Side-chain swaps in a nanobody modelled against UPF0250 protein OFPI_40290

The starting design is a 124-residue nanobody (VHH) that sits against a helix and the adjoining loops of the bacterial UPF0250 protein OFPI_40290.

Target sequence: MNKVTSTKKSKDTLPPKIEFPCADYPIKVIGHNSSGFQDYVLQVMAKYDQHLDLQRVTHQDSKNGKFRSVRLFMTAQSEQQLVDLNAEFKASGKVVTVL

Starting binder sequence: QVQLVESGGGLVQTGDSLRLSCAASGRGVRILMMGWFRQAPGKERELVAAILVDYGSIYYADFAKGRFTISRDNAKNMLYLRMSSLKPEDTAVYYCAALVVYYDGGRKQYGQYWGQGTQVTVSS

Modelled complex:
């Protein structure tokens, strides 16, 4: 997940503003590569995005196979939805990073 | 292919209870998630409740907590939603949905399926 946060003390470092609803919002979820990692990521995404396009889901494994990144796109309805999604992934114990 | 058929919708009064059913059928797939979504006129489809089958996890939207109960009968391949203390705001078409995994030519594939929906109308 792209982190939708800003540095409150510097206008020179403000992140890009995202208009909602945002179609084709890119998300990358990185975690430990188990046989069920991608299954888990997609189950969570299907909860948040009823327009999930399974044909645009891709993955890439690290050189040693230890990690998997899953890339996809969502229709994001609000900044709060992205915050909730990120919190769910971070709380899972399966996810290292959401970009 | 997976087929999902909802039933149990109807017209009820504020405060009533209603149970929705979803019959799932299909060959050669493993169900990863089943859930209920709803769509009121002019609004986006929204999650009501979901079961993540491999993990046994159950999720509810905030409006459903304490009023709705999702359950699954694995033997009959049935998904249920018991709705109590219904309010006019619950008026919507309710959809059953499933995320599945299967193998085609040795390659892992995912599928997402939706039922046709069942109307729930809650009058004042």
């Amino acid at each position: 997940m792209n982190k939708v946060t800003s540095t409150k003390k510097s206008k020179d470092t403000l992140p890009p503003k995202i208009e909602f609803p945002c179609a084709d919002y890119p998300i990358k979820v990185i975690g430990h590569n188990s046989s069920g990692f991608q299954d888990y990521v997609l189950q969570v995404m299907a909860k948040y995005d009823q327009h999930l396009d399974l044909q645009r889901v891709t993955h890439q494994d690290s050189k040693n196979g230890k990690f998997r990144s899953v890339r996809l796109f969502m229709t994001a309805q609000s900044e709060q939805q992205l915050v909730d999604l990120n919190a769910e992934f971070k709380a899972s114990g399966k996810v290292v990073t959401v970009l | 292919q997976v087929q999902l058929v909802e039933s149990g919708g109807g017209l009820v009064q504020t405060g009533d209870s209603l149970r929705l059913s979803c019959a799932a059928s299909g060959r050669g797939v493993r169900i990863l998630m089943m859930g209920w979504f709803r769509q009121a006129p002019g609004k986006e489809r929204e999650l009501v409740a979901a079961i993540l089958v491999d993990y046994g996890s159950i999720y509810y939207a905030d409006f459903a907590k304490g009023r709705f109960t999702i359950s699954r009968d694995n033997a009959k391949n049935m998904l249920y939603l018991r709705m109590s203390s219904l309010k006019p705001e619950d008026t919507a078409v309710y959809y059953c949905a499933a995320l599945v995994v299967y193998y085609d030519g040795g390659r892992k594939q995912y599928g997402q399926y939706w039922g046709q929906g069942t109307q729930v109308t809650v009058s004042s």

Numbering is sequential along each chain and follows no antibody scheme. In the binder's CDR1, R30 forms a salt bridge with target D39, L32 lies against target D39 and Q43, and M33 meets target A46. In CDR2, L52 touches target Q43, Y55 reaches target Y40 and K94, and Y59 rests on target K47.

In CDR3, L99 and Y110 cover target L42, L54 and their neighbours. Binder Y110 also hydrogen-bonds to target D39, while binder K108 pairs with that aspartate and bonds to the backbone of target S35. From the framework, R45 and W114 meet target Q50, and L47 meets target K47. All structures and changes in binding described here are predictions, not measurements. Each mutant carries swaps in the binder and is compared with the parent sequence, the best design up to that point.

The mutant Y55S+Y59D+K108L is inferior by the score. Serine loses the ring's contacts with target Y40 and K94, and leucine cannot make the lysine's bonds to target S35 and D39. The new D59 forms a salt bridge with target K47 but lies near the like charge of target E88. The losses appear to outweigh both this bridge and an added backbone hydrogen bond from binder L32 to target Q43.

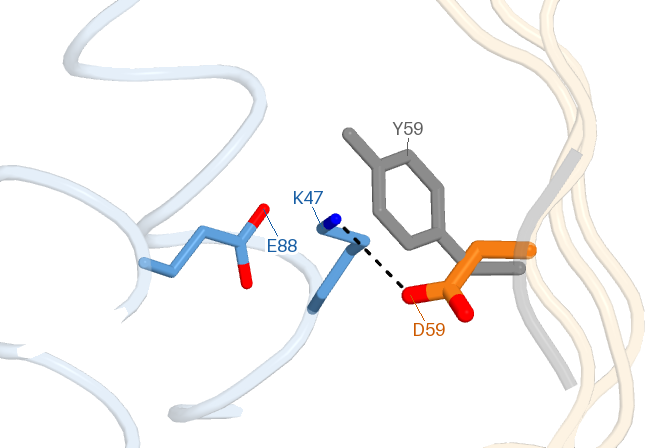
Y59D beside target K47 and E88, with the old side chain in gray, the new one in orange and target residues in blue. Here and below, any dashes link polar atoms that lie close in one sampled model; a bond that most other predictions lack is treated as absent in the text.

Y59W+L99Q+K108R is far inferior to the parent sequence. The original residues touch target K47, the patch around target L42 and L54, and target S35 and D39, respectively. The mutant cannot be placed reliably, so its contacts are unknown. A polar amide facing two leucines is a plausible cost, though either other swap could contribute.

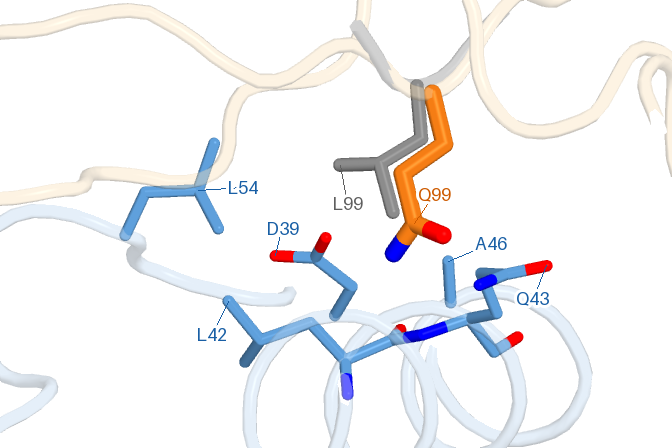
L99Q, laid onto the earlier design's pose, with target D39, L42, Q43, A46 and L54.

By the score, L52P+Y110F+G111P is also far inferior. No dependable binding arrangement emerges. Phenylalanine lacks the hydroxyl that lets tyrosine bond to target D39. The prolines replace a leucine on target Q43 and a glycine grazing target L54, and may restrict the backbone in ways these loops cannot accommodate.

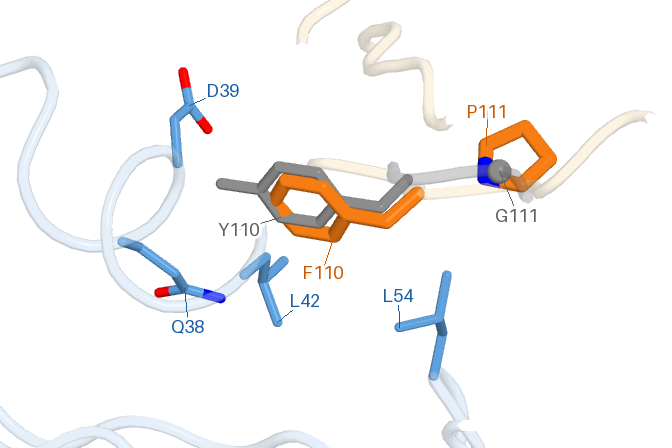
Y110F and G111P with target Q38, D39, L42 and L54.

The combination L52T+Y59Q+K108Q gives an inferior mutant. Threonine still touches target Q43, and Q59 keeps the contact with target K47 while adding a hydrogen bond. Binder Q108, however, only brushes target D39, without the salt bridge or the bond to target S35. That is the clearest loss and the likeliest cause.

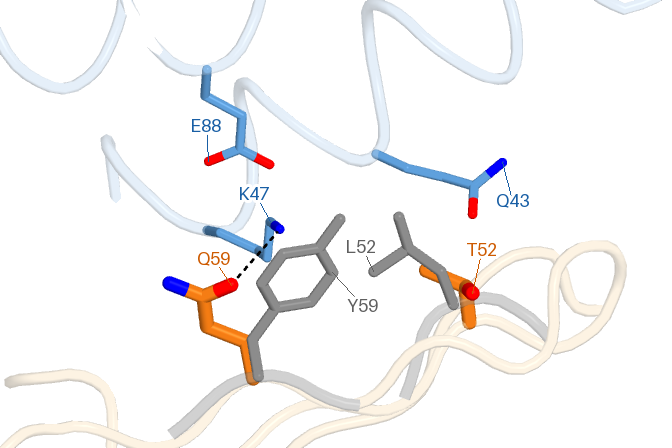
Y59Q and L52T with target Q43, K47 and E88.

Y59E alone is about level with the parent sequence and is not kept. Glutamate lies along target K47 as tyrosine does and adds a salt bridge, but it also approaches the negative target E88. Binder R45 loses its backbone bond to target Q50, and binder L47 leaves target K47. The gain and the costs seem to cancel.

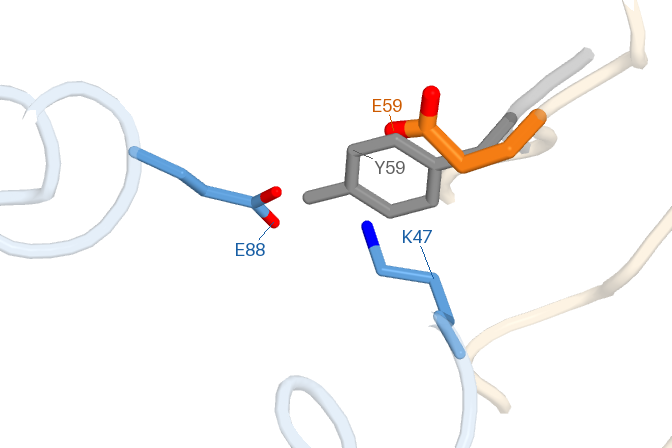
Y59E with target K47 and E88.

The single swap M33D is far inferior by the score. Methionine rests on the methyl group of target A46, whereas the aspartate mutant has no trustworthy placement. Burying a carboxylate against a nonpolar surface strips away its water and offers little in return, which probably explains the result.

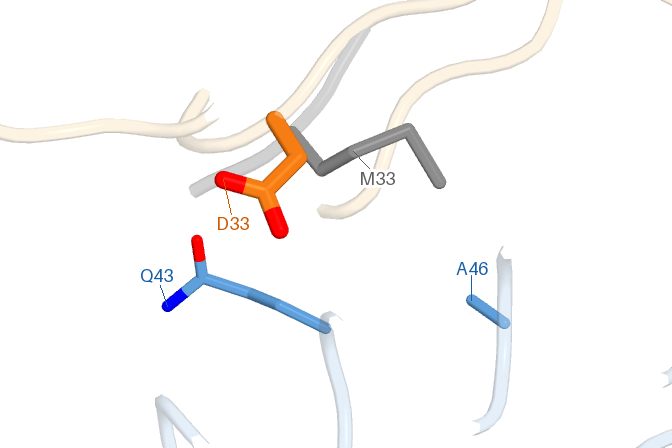
M33D, laid onto the earlier design's pose, with target Q43 and A46.

With R30K+L32F+Y59F, the design is far inferior, and its position on the target becomes uncertain. Lysine keeps the charge that pairs with target D39 but changes its reach, F32 puts a rigid ring where leucine fits against target D39 and Q43, and F59 drops a hydroxyl near target K47. Each swap looks conservative, and their effects cannot be separated.

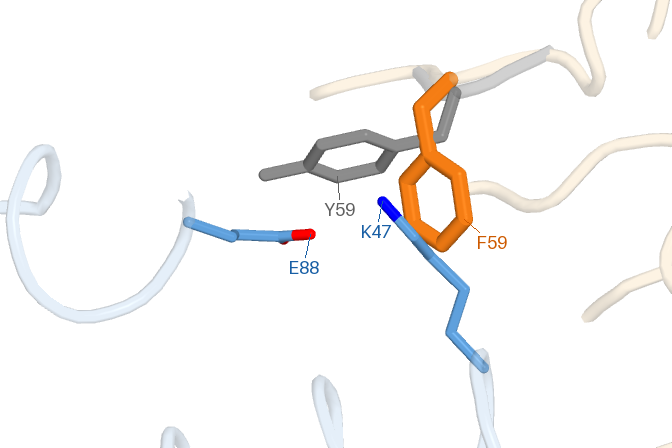
Y59F, laid onto the earlier design's pose, with target K47 and E88.

M33F+I58P is superior by the score and becomes the parent sequence. Where methionine touches only target A46, phenylalanine also reaches target K47. A flat nonpolar ring suits both an alanine methyl and the hydrocarbon stem of a lysine. Binder position 58 has no lasting contact before or after, so the ring is the more visible explanation, although proline may help by stiffening CDR2.

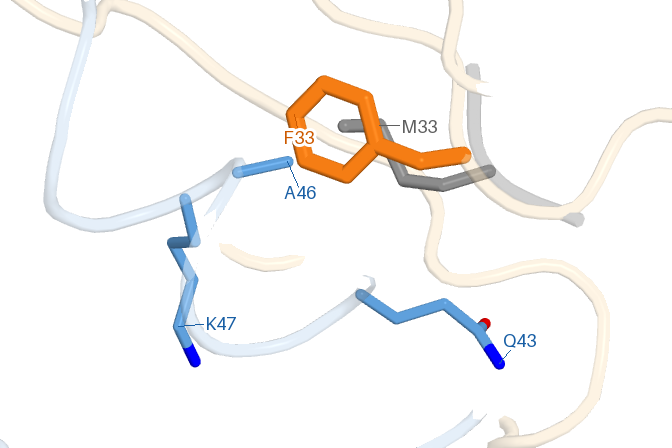
M33F with target Q43, A46 and K47.

Against this new parent sequence, L32F+F33Y is far inferior. The model finds no reliable fit to compare with the old contacts, those of leucine with target D39 and Q43 and of phenylalanine with target A46 and K47. A second poor result involving L32F suggests limited room there, but the added hydroxyl at binder position 33 could also be responsible.

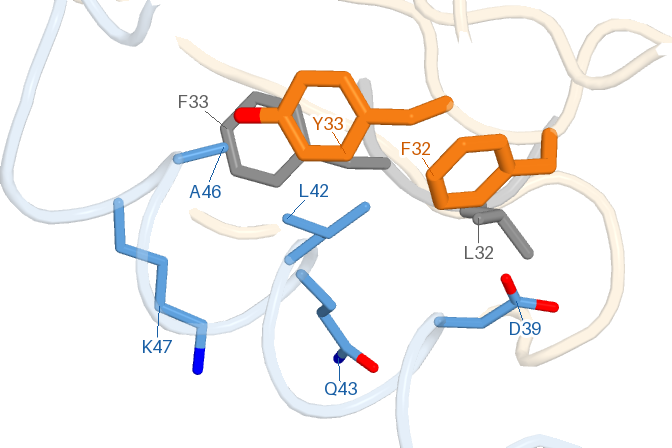
F33Y and L32F with target D39, L42, Q43, A46 and K47.

L32Q+Y59K+Y110F likewise proves far inferior by the score. Its contacts cannot be assigned with confidence. Glutamine makes a nonpolar contact with the helix polar, lysine brings a positive charge toward target K47, and phenylalanine again removes the hydroxyl beside target D39. Any of these could disturb the interface.

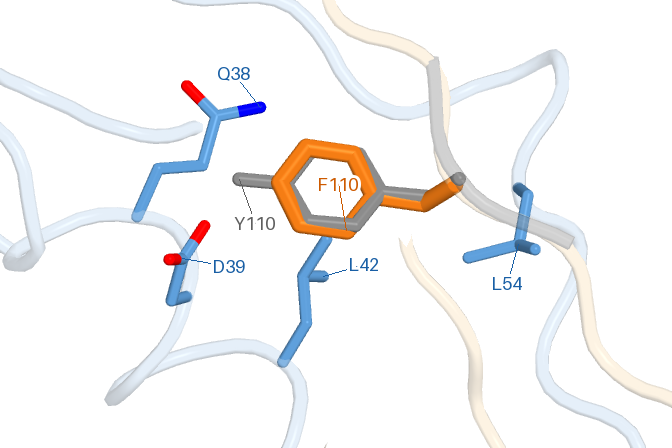
Y110F, laid onto the earlier design's pose, with target Q38, D39, L42 and L54.

The score rates F33Q+L52I+Y55K far inferior. Glutamine trades the ring's packing on target A46 and K47 for contact with target Q43 and a hydrogen bond to its backbone. Isoleucine stays on target Q43, but K55 keeps none of the tyrosine's contacts with target Y40, Q43 and K94. Elsewhere, binder A50 meets target K47 and binder K108 releases target S35. Losing both aromatic rings is probably the main cost.

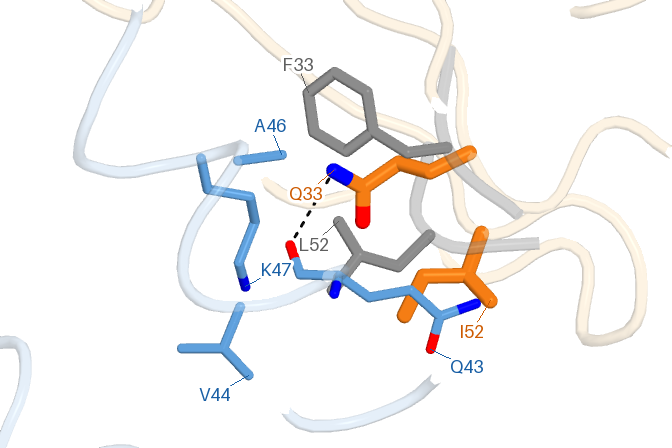
F33Q and L52I with target Q43, V44, A46 and K47.

I31T is superior by the score and is carried forward. Neither isoleucine nor threonine holds a contact with the target, so the effect appears indirect. Binder V53 and D54 gain backbone hydrogen bonds to target Q43, with a further hydrogen bond from D54, while binder Y55 leaves target K94. A smaller, more polar residue in CDR1 may let CDR2 settle against the helix.

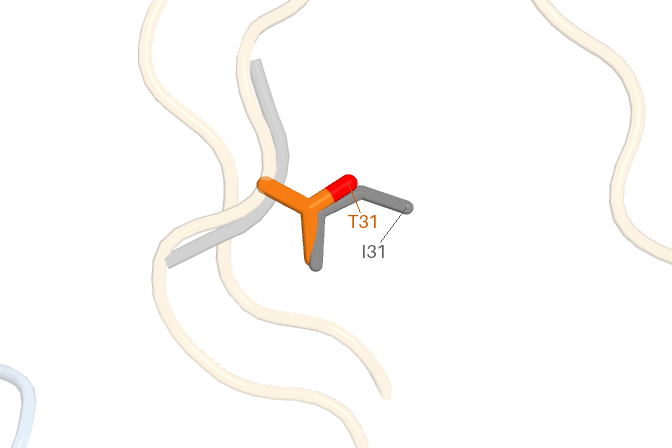
I31T, with no target residue close enough to be drawn.

The mutant F33M+G111A+Q112M is inferior to the updated parent sequence. Restoring methionine keeps target A46 but gives up target K47. Alanine, like glycine, only skims target L54, and M112 touches target A46 where glutamine lies on target L54. The hydrogen bonds from binder V53 and D54 to target Q43 also vanish, although binder Y55 now touches that residue. The lost packing and lost bonds may both matter.

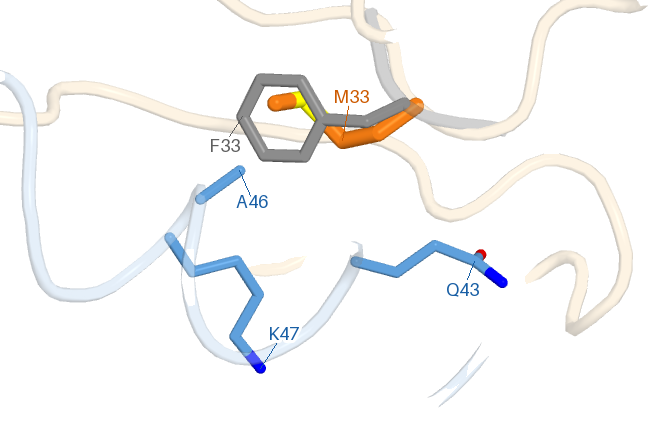
F33M with target Q43, A46 and K47.

For F33W+Y55T+G111R, the result is far inferior, with no credible docked structure. Tryptophan may be too large for the phenylalanine's place on target A46 and K47. Threonine is probably too short to replace a tyrosine that now lies on target Y40 and bonds to target E88, and arginine adds bulk and charge near target L54.

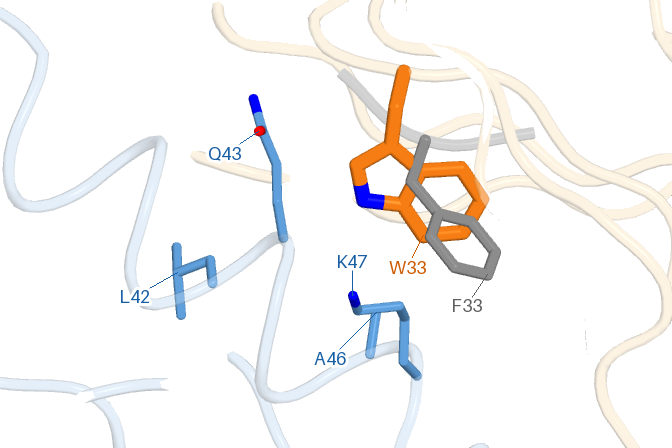
F33W with target L42, Q43, A46 and K47.

K108N on its own is inferior by the score. The shorter, neutral asparagine hydrogen-bonds to target D39 in place of the lysine's salt bridge and its bond to target S35. Binder L99 gains target A46, while binder Q112 loses target L54. This isolated swap supports the inference that lysine's charge and reach are useful here.

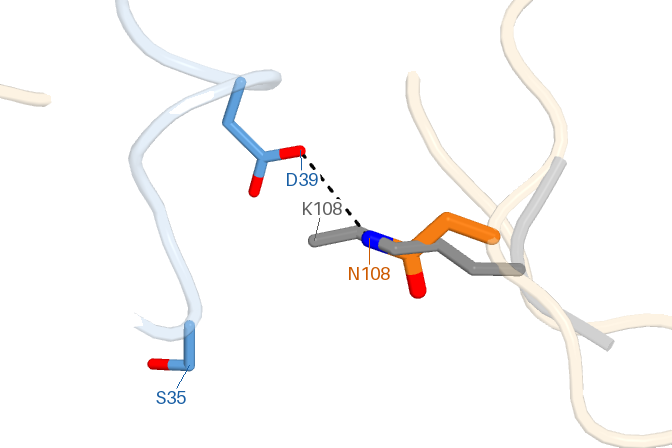
K108N with target S35 and D39.

V53I leaves the score essentially unchanged, and the parent sequence stays. Both residues bond to target Q43 through the backbone, an interaction that should care little about an extra side-chain carbon. Binder R45 loses its packing against target Q50 at no evident cost.

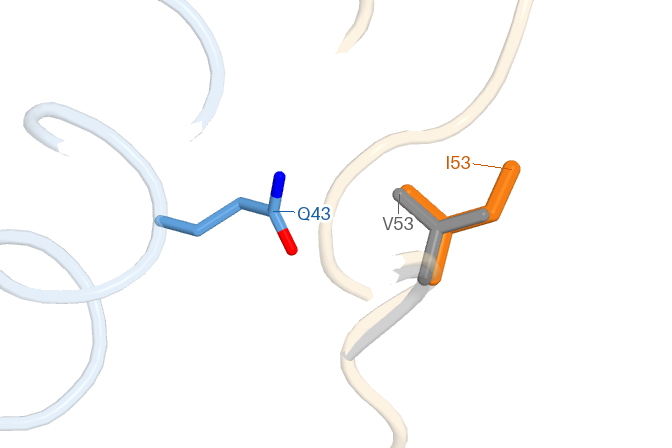
V53I with target Q43.

G28A+V53I+G56D is superior by the score and is adopted. Binder positions 28 and 56 have no persistent target contact in either form, and I53 keeps the backbone bond to target Q43. Nearby, binder D54 now lies against target Y40 and binder Y55 hydrogen-bonds to it, while binder L32 and R45 lose packing on target Q43 and Q50, respectively. Since V53I alone is neutral, replacing one or both glycines probably helps, perhaps by reducing loop flexibility.

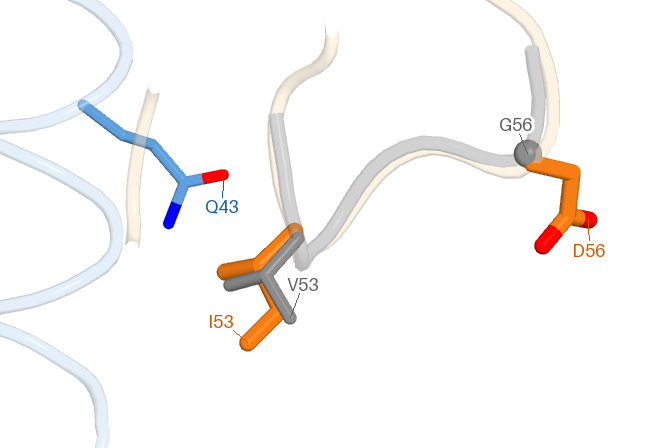
V53I and G56D with target Q43.

The best design overall is therefore G28A+I31T+M33F+V53I+G56D+I58P. It is far superior to the start by the score, and its interface is predicted with confidence.

Final binder sequence: QVQLVESGGGLVQTGDSLRLSCAASGRAVRTLFMGWFRQAPGKERELVAAILIDYDSPYYADFAKGRFTISRDNAKNMLYLRMSSLKPEDTAVYYCAALVVYYDGGRKQYGQYWGQGTQVTVSS

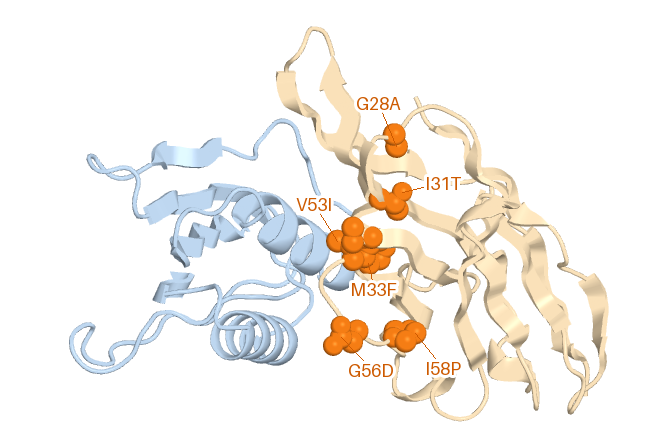
The whole final complex, with the target in pale blue, the binder in pale orange and side chains that differ from the start as orange spheres.

The predictions favor a binder that follows the alternating polar and nonpolar surface of the target helix. Target D39 is best met by positive charges at binder R30 and K108 and by the hydroxyl of Y110, although only K108 is tested alone. Target L42 and L54 suit the nonpolar surfaces of binder L99 and Y110, and target A46 and K47 suit phenylalanine at binder position 33, with leucine kept at 32. In CDR2, the favored arrangement has positions 53 and 54 hydrogen-bonding to target Q43 and Y55 reaching target Y40 and E88, while framework F37, R45 and W114 surround target Q50. Swaps outside the contact surface, such as I31T, can improve the modelled fit.

The predictions argue against aspartate at binder position 33 and against a short neutral residue at 108. On the weaker evidence of combined swaps, they also disfavor replacing binder L32, Y55, L99 or Y110, or putting proline at 52 and 111. An acid at binder position 59 brings no predicted gain, probably in part because target E88 lies close to its salt-bridge partner, target K47.